User: How can a binder cover a site that mixes aromatic rings, hydroxyl groups and positive charges? My target is a winged helix-turn-helix domain-containing protein from Bacillota, and I have an 81-residue minibinder.

Target: MRTIQDILKIDDHYQLDINRQLLLKNGFSIGLSRIECRILYYLALHLGRPVPSEQIVAYVWGDESYISKQSLYVYINRVRKHLEDDPKHPKHLLTIHGFGYILALHGTAEGS

Starting binder: MSEEAEELIDILYDRQEEFLEMILNEELISDEKIEELEEILEELKEIAIAEGYDPESFNEPYPYPQYKEFIEFMVEAKENQ

This is the structural model for those sequences.
């Protein structure tokens, strides 16, 4: 067991290397900015459950009170371009209008 | 799904990409562009309803919530200019 690297295995197809800021998608490495990585990590901790925009902002930016939901929106769309096969039709990182976002990597309901 | 809905989605997505670049370049946002996009979004909603989908609850087959969010942030961005 190696304790000096933090790799979050989301499922067989998606892994997040937090220290290197890499999305490992179907065997390919995709570089993420630090903010993109933090957003994806936090949503993955809540996999399958909607997360309010305010909660994401507080986690990712904390004490930077000038950060707006518009900034989150910009970064969400950047994450989609890395994560989604077709960002025009997102399958995993979905908008919950008026509330926030949900990450659904397995497309499953309760039992996943 | 509907070819007409796919054309509307293509337009909305392309305009979202343009908006994200405009923010980086601090370019002005026009009321006319917003009005055009609102009409496109409304047409997508009508198609979804006519086909029996609830556009507010689902991102499939029409990712309406994503594009409604886009237009709302475009309006907000214009108001802050």
């Amino acid at each position: 067991m190696r304790t000096i690297q933090d790799i979050l295995k989301i499922d067989d197809h998606y892994q997040l290397d937090i220290n290197r800021q890499l999305l490992l998608k179907n065997g390919f490495s995709i570089g993420l900015s630090r903010i993109e990585c933090r957003i994806l990590y936090y949503l993955a901790l809540h996999l399958g459950r909607p997360v309010p925009s305010e909660q994401i902002v507080a986690y990712v930016w904390g004490d930077e009170s000038y950060i707006s939901k518009q900034s989150l929106y910009v970064y969400i769309n950047r994450v989609r371009k890395h994560l989604e096969d077709d960002p025009k039709h997102p399958k995993h990182l979905l908008t919950i209008h008026g509330f926030g976002y949900i990450l659904a990597l397995h497309g499953t309901a309760e039992g996943s | 799904m509907s070819e007409e809905a796919e054309e509307l989605i293509d337009i909305l997505y392309d305009r979202q990409e343009e908006f994200l670049e405009m923010i980086l370049n601090e370019e002005l946002i026009s009321d006319e562009k917003i009005e055009e996009l609102e009409e496109i979004l409304e047409e997508l909603k009508e198609i979804a309803i006519a086909e029996g989908y609830d556009p507010e609850s689902f991102n499939e087959p029409y990712p309406y919530p994503q594009y409604k969010e886009f237009i709302e942030f475009m309006v907000e961005a214009k108001e802050n200019q």

Expert: It has to bury nonpolar surface while giving polar groups partners to replace water. All structures and binding effects here are computed, not measured.

On the binder's first helix, Gln16, Phe19 and Leu20 surround target Tyr73, while Asp10 and Glu17 pair with target Lys88 and Lys81. On its third helix, Glu69 touches target Tyr73 and hydrogen-bonds to target Thr95 and Tyr101.

User: What does D10Q+E60R+E69L do?

Expert: It is strongly disfavored by the calculation, and no reliable pose emerges. Binder Gln10 lacks the charge for its salt bridge, and Leu69 cannot make glutamate's hydrogen bonds. Either could matter; binder Glu60, in a loop, has no stable contact to lose.

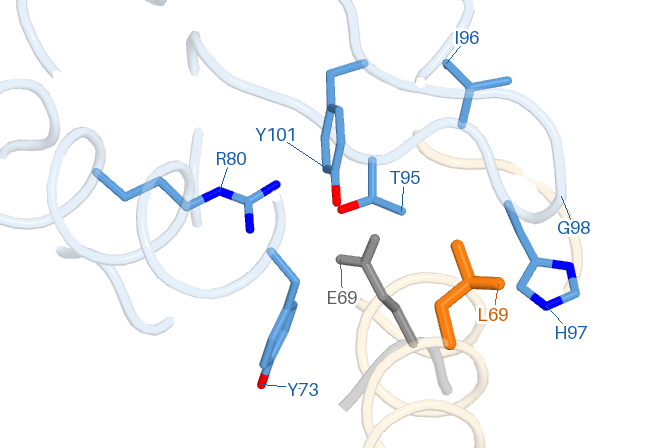
E69L overlaid on the earlier pose near target Thr95 and Tyr101, with the old side chain gray, the new orange and target residues blue. In every panel, a dashed line is a polar contact in that particular model; a bond that most other predictions lack is treated as absent in the text.

User: And Q66M+F73V?

Expert: This is computed to be favorable and becomes the template, the design that further mutations build on. In the third helix, Met66 gives up a hydrogen bond to the target's Pro87 backbone but still lies against Arg80 and Pro90. The smaller Val73 leaves target Lys69, while binder Ile23 and Phe70 gain contacts with target Gln70 and Tyr73, respectively. The helices may settle more snugly, though neither mutation is isolated.

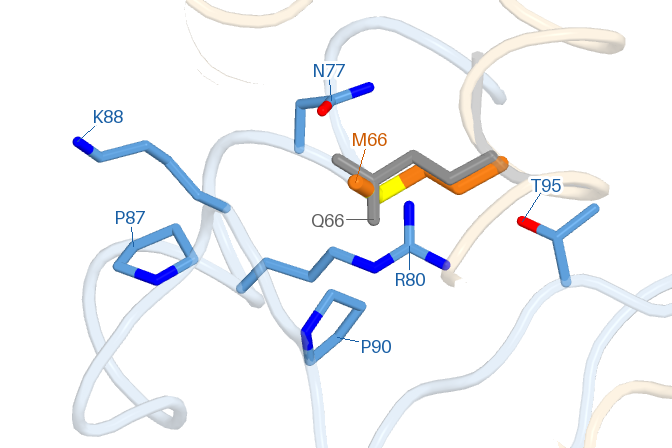
Q66M beside target Arg80, Pro87 and Pro90.

User: What about Y13W+Q16H+F58Y?

Expert: The calculation strongly disfavors it. The pose shifts: binder residue 13 moves from target Pro87 and Lys88 to Val74 and Arg78, and residue 16 loses hydrogen bonds to target Tyr73 and Asn77. Binder loop residue 58 abandons the target's hydrophobic Leu94, Ile96 and Ile102 for Gln70.

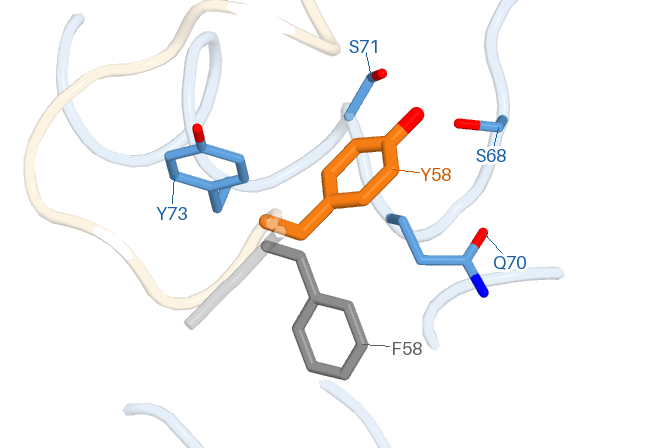
F58Y near target Gln70 and Tyr73, with the old binder overlaid on the new pose.

User: How does F19A+E72K+V73A fare?

Expert: It is computed to be very unfavorable. Binder Ala19 no longer reaches target Tyr73, Ala73 loses target Gln70, and Lys72 drops glutamate's hydrogen bond to target His97. Binder Glu69 also loses both hydrogen bonds, so packing and polar pairing probably suffer together.

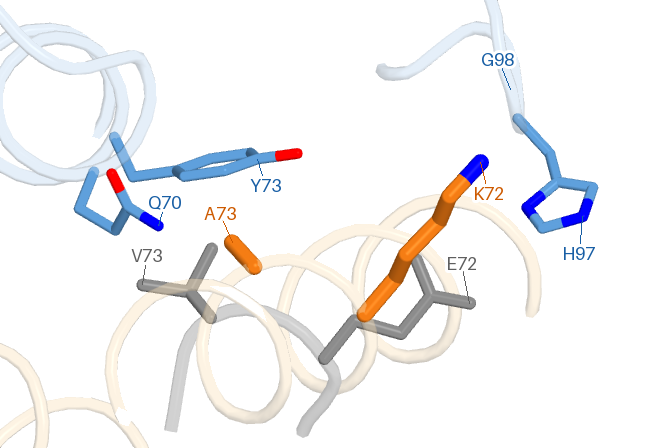
V73A+E72K near target Gln70, Tyr73 and His97.

User: And I9R+D10E, on the first helix?

Expert: This pair is strongly disfavored. Arg9 adds a hydrogen bond to target His89 and Glu10 keeps the salt bridge, but binder Met1 and Glu6 lose their His89 interactions, and Ile23 leaves target Gln70. Arginine may displace its neighbors at this already basic loop.

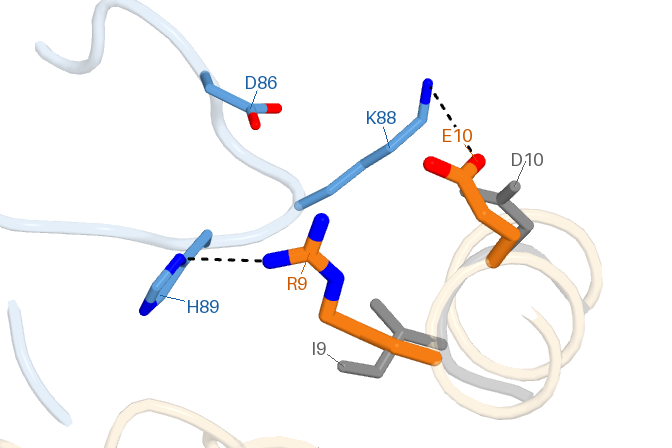
I9R+D10E beside target Lys88 and His89.

User: What happens with F70V+V73W?

Expert: The calculation disfavors it heavily. Binder Val70 still touches target Tyr73, and Trp73 adds contact with target Lys69 and a backbone hydrogen bond with Gln70. However, binder Glu69 loses its bond to target Thr95, perhaps because the redistributed bulk unsettles the third helix.

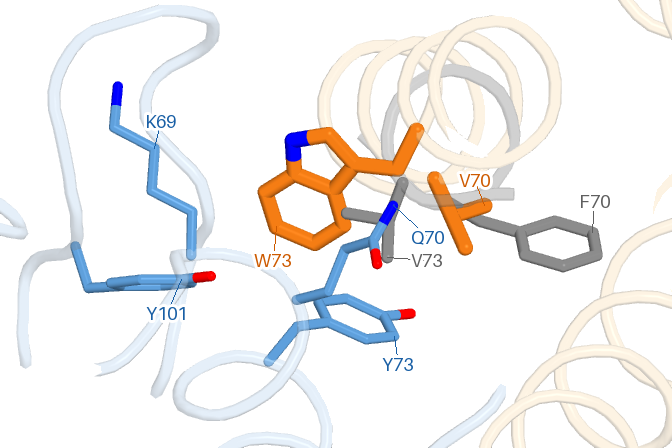
V73W+F70V near target Lys69, Gln70 and Tyr73.

User: And I9E+P63G+E69I?

Expert: It is computed to be highly unfavorable, with no dependable pose. Binder Ile69 cannot hydrogen-bond to the target's hydroxyls, Glu9 puts charge where isoleucine meets target His89, and Gly63 may loosen the binder's loop.

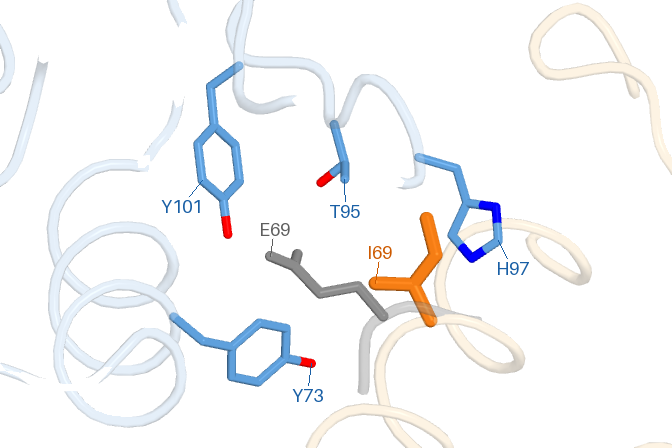
E69I with target Tyr73, Thr95 and Tyr101.

User: What of E56Y+E69A+A77L?

Expert: This variant is strongly disfavored and cannot be placed confidently. Binder Glu56 and Ala77 only graze the target, so removing Glu69's polar contacts is the likeliest cause, although the added bulk could contribute.

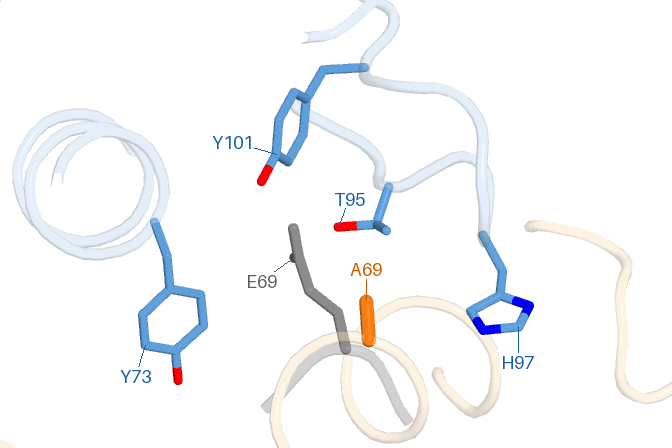
E69A overlaid on the earlier pose near target Thr95 and Tyr101.

User: How about E6Y+F19V+M66A?

Expert: The calculation strongly disfavors it, leaving the pose uncertain. The binder gives up the glutamate bonded to target His89 and shortens the side chains covering target Tyr73, Arg80 and Pro90, plausibly weakening several patches at once.

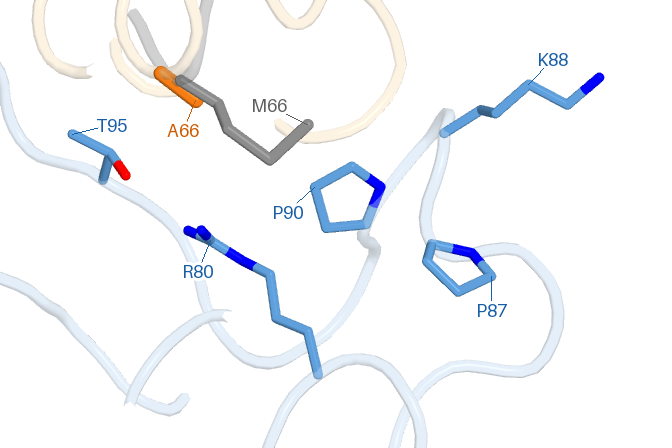
M66A overlaid on the earlier pose near target Arg80 and Pro90.

User: And Q16E+E69D+V73F?

Expert: It is computed to be about neutral, so the template stays. Binder Glu16 keeps the hydrogen bond to target Tyr73 but not Asn77. The shorter Asp69 bonds to target His97 instead of Thr95 and Tyr101, and Phe73 regains target Lys69. These gains may offset the losses.

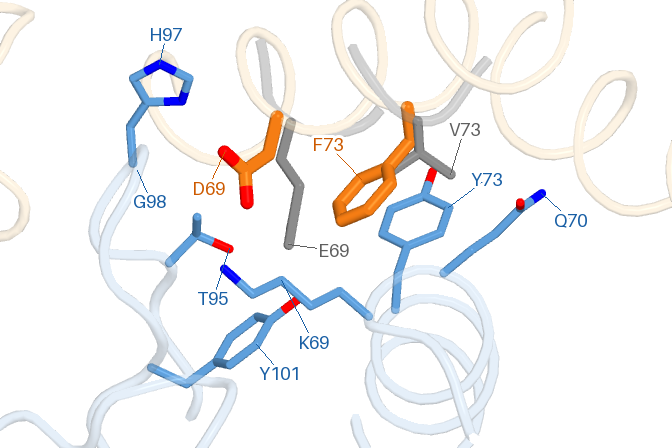
E69D+V73F near target Lys69, Tyr73, Thr95 and His97.

User: What does I9H+Q16W+E72H give?

Expert: It is heavily disfavored, and no trustworthy pose results. Tryptophan may fit poorly where binder Gln16 bridges target Tyr73 and Asn77, but the side chains facing target His89 and His97 change too.

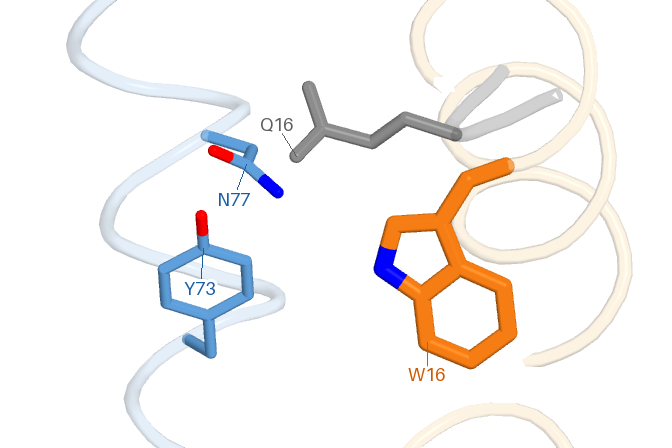
Q16W with target Tyr73 and Asn77.

User: And F58N+E69D+E72Q?

Expert: This is disfavored by the calculation. Binder Asn58 keeps target Leu94 and bonds to the Thr95 backbone, but loses Ile96 and Ile102. Binder Asp69 and Gln72 both bond to target His97. Since aspartate is tolerated in another combination, lost hydrophobic cover is a plausible cause.

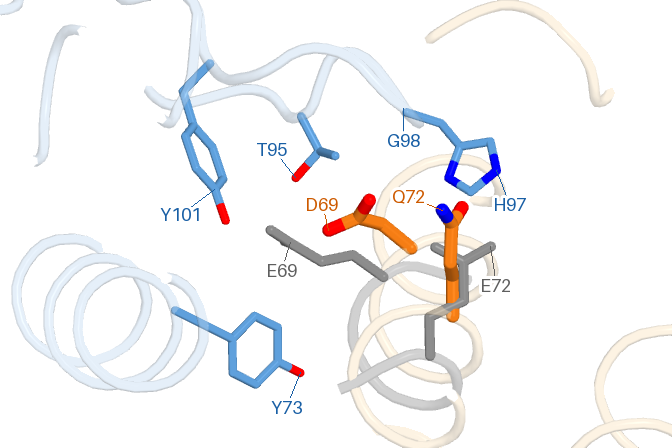
E69D+E72Q near target Thr95, His97 and Tyr101.

User: What about E56Q+E69V?

Expert: It is computed to be very unfavorable, without a reliable pose. Binder Glu56 merely brushes target His97, so suspicion falls on Val69, whose side chain offers the target's hydroxyls no partner.

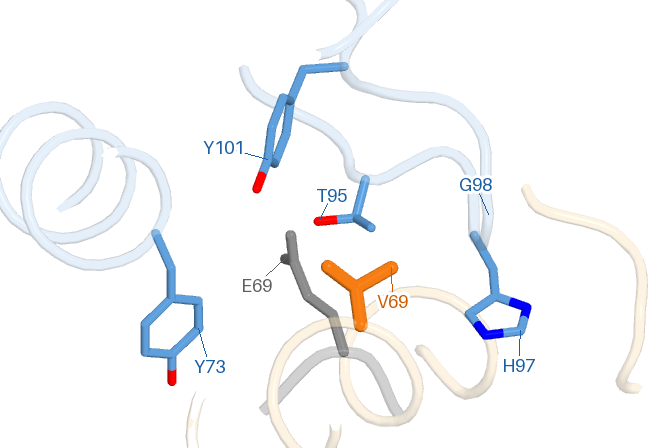
E69V overlaid on the earlier pose near target Thr95 and Tyr101.

User: And E56D+K68E?

Expert: The calculation is essentially indifferent, and the template stays. Binder Asp56 has no stable contact, and residue 68 rests against target His97 with either charge, suggesting that its carbon chain makes the contact. Binder Glu72 loses its packing there at little apparent cost.

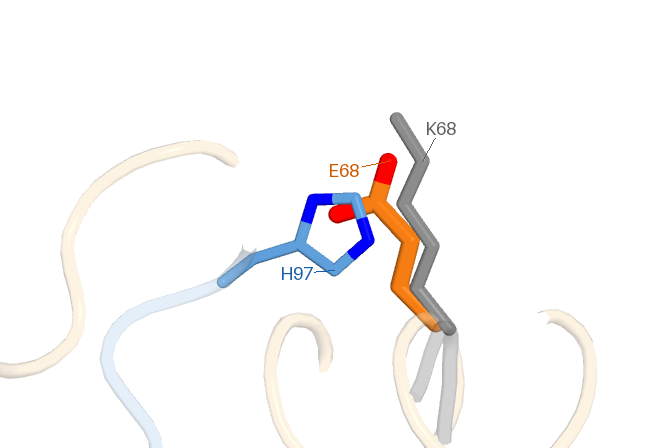
K68E beside target His97.

User: How does Y13W+K68L+A77Y fare?

Expert: It is favored by the calculation and becomes the template. Binder Trp13 keeps target Pro87 and Lys88 and also reaches Lys81. Leu68 still meets target His97, and Tyr77 only skims target Gln70. The broader ring lying against proline and lysine carbons may explain the gain, but it is not isolated, and it also occurs in the disfavored variant whose pose shifts.

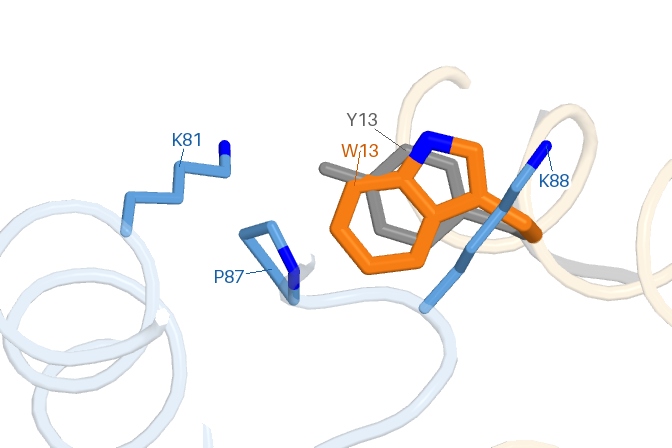
Y13W with target Lys81, Pro87 and Lys88.

User: And Q16V+E17P+E69I?

Expert: This is strongly disfavored, with no convincing pose. Binder positions 16 and 69 lose their hydrogen-bonding groups, while Pro17 removes the charge paired with target Lys81 and may distort the first helix.

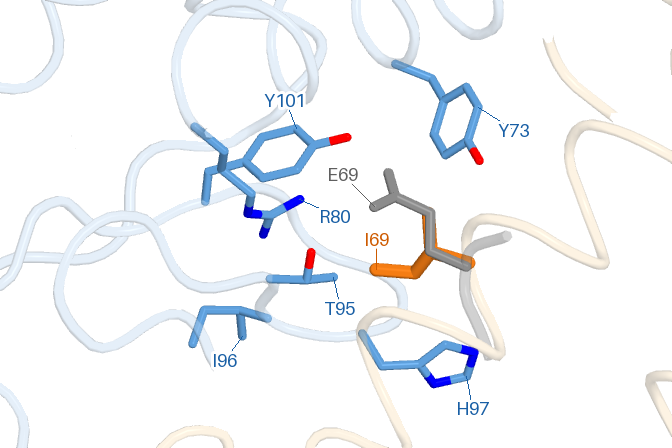
E69I overlaid on the earlier pose near target Tyr73, Thr95 and Tyr101.

User: What happens with L68Q+E69Q+E72T?

Expert: The computed effect is roughly neutral, leaving the template unchanged. Binder Gln69 preserves the bonds to target Thr95 and Tyr101, suggesting that hydrogen bonding matters more than charge there. Gln68 and Thr72 both touch target His97, though residue 72's hydrogen bond disappears.

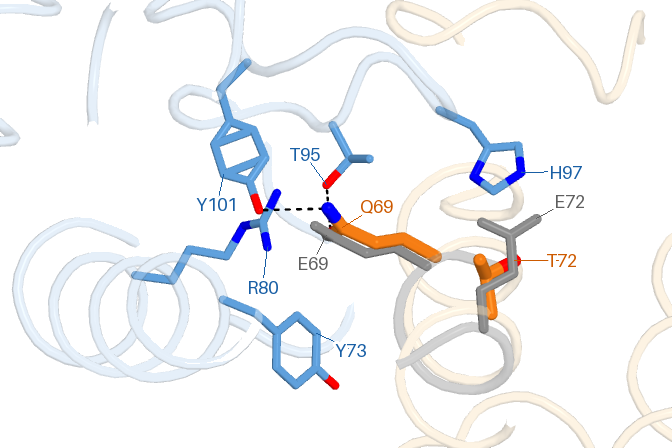
E69Q+E72T near target Thr95, His97 and Tyr101.

User: And F58Y+P63Q?

Expert: The calculation finds little difference, so neither mutation is kept. In the binder's loop, Tyr58 covers target Leu94, Ile96 and Ile102 as phenylalanine does, and Gln63 still meets target Pro90. F58Y alone therefore seems unlikely to explain the earlier pose shift.

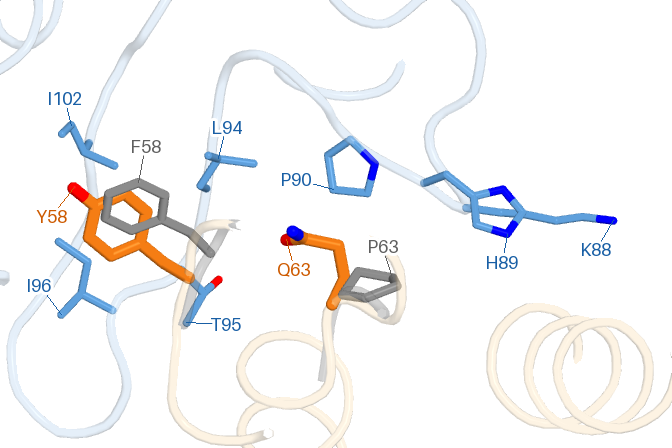
F58Y+P63Q near target Pro90, Leu94, Ile96 and Ile102.

User: Which design comes out best overall?

Expert: The template carrying Y13W+Q66M+K68L+F73V+A77Y is favored over the start and has a confidently predicted interface.

Final binder: MSEEAEELIDILWDRQEEFLEMILNEELISDEKIEELEEILEELKEIAIAEGYDPESFNEPYPYPMYLEFIEVMVEYKENQ

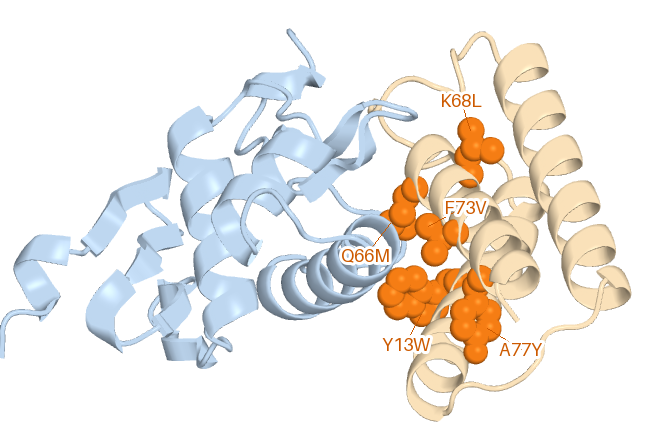
The final complex, with the target pale blue, the binder pale orange and side chains that differ from the start as orange spheres.

User: What does this target want from a binder?

Expert: The predictions favor a hydrogen-bonding side chain at binder position 69, with glutamate or glutamine reaching target Thr95 and Tyr101. Around target Tyr73, they favor a slim polar residue at binder position 16 and hydrophobic cover from Phe19, Leu20, Phe70 and Val73, with phenylalanine also tolerated at 73.

They also favor an aromatic ring at binder position 58 over the target's hydrophobic strands. Along the target's stretch from Arg80 to Pro90, the preferred binder combines packing by Ile9, Trp13 and Met66 with acidic Glu6, Asp10 and Glu17. Binder positions 68 and 72 appear more permissive.

Avoid a nonpolar residue at 69 above all, since every such variant lacks a reliable pose. Be wary too of shrinking binder Phe19, replacing Ile9 with polar residues, or placing rings at 16 or tryptophan at 73. Because the mutations come in groups, each of these preferences remains an inference.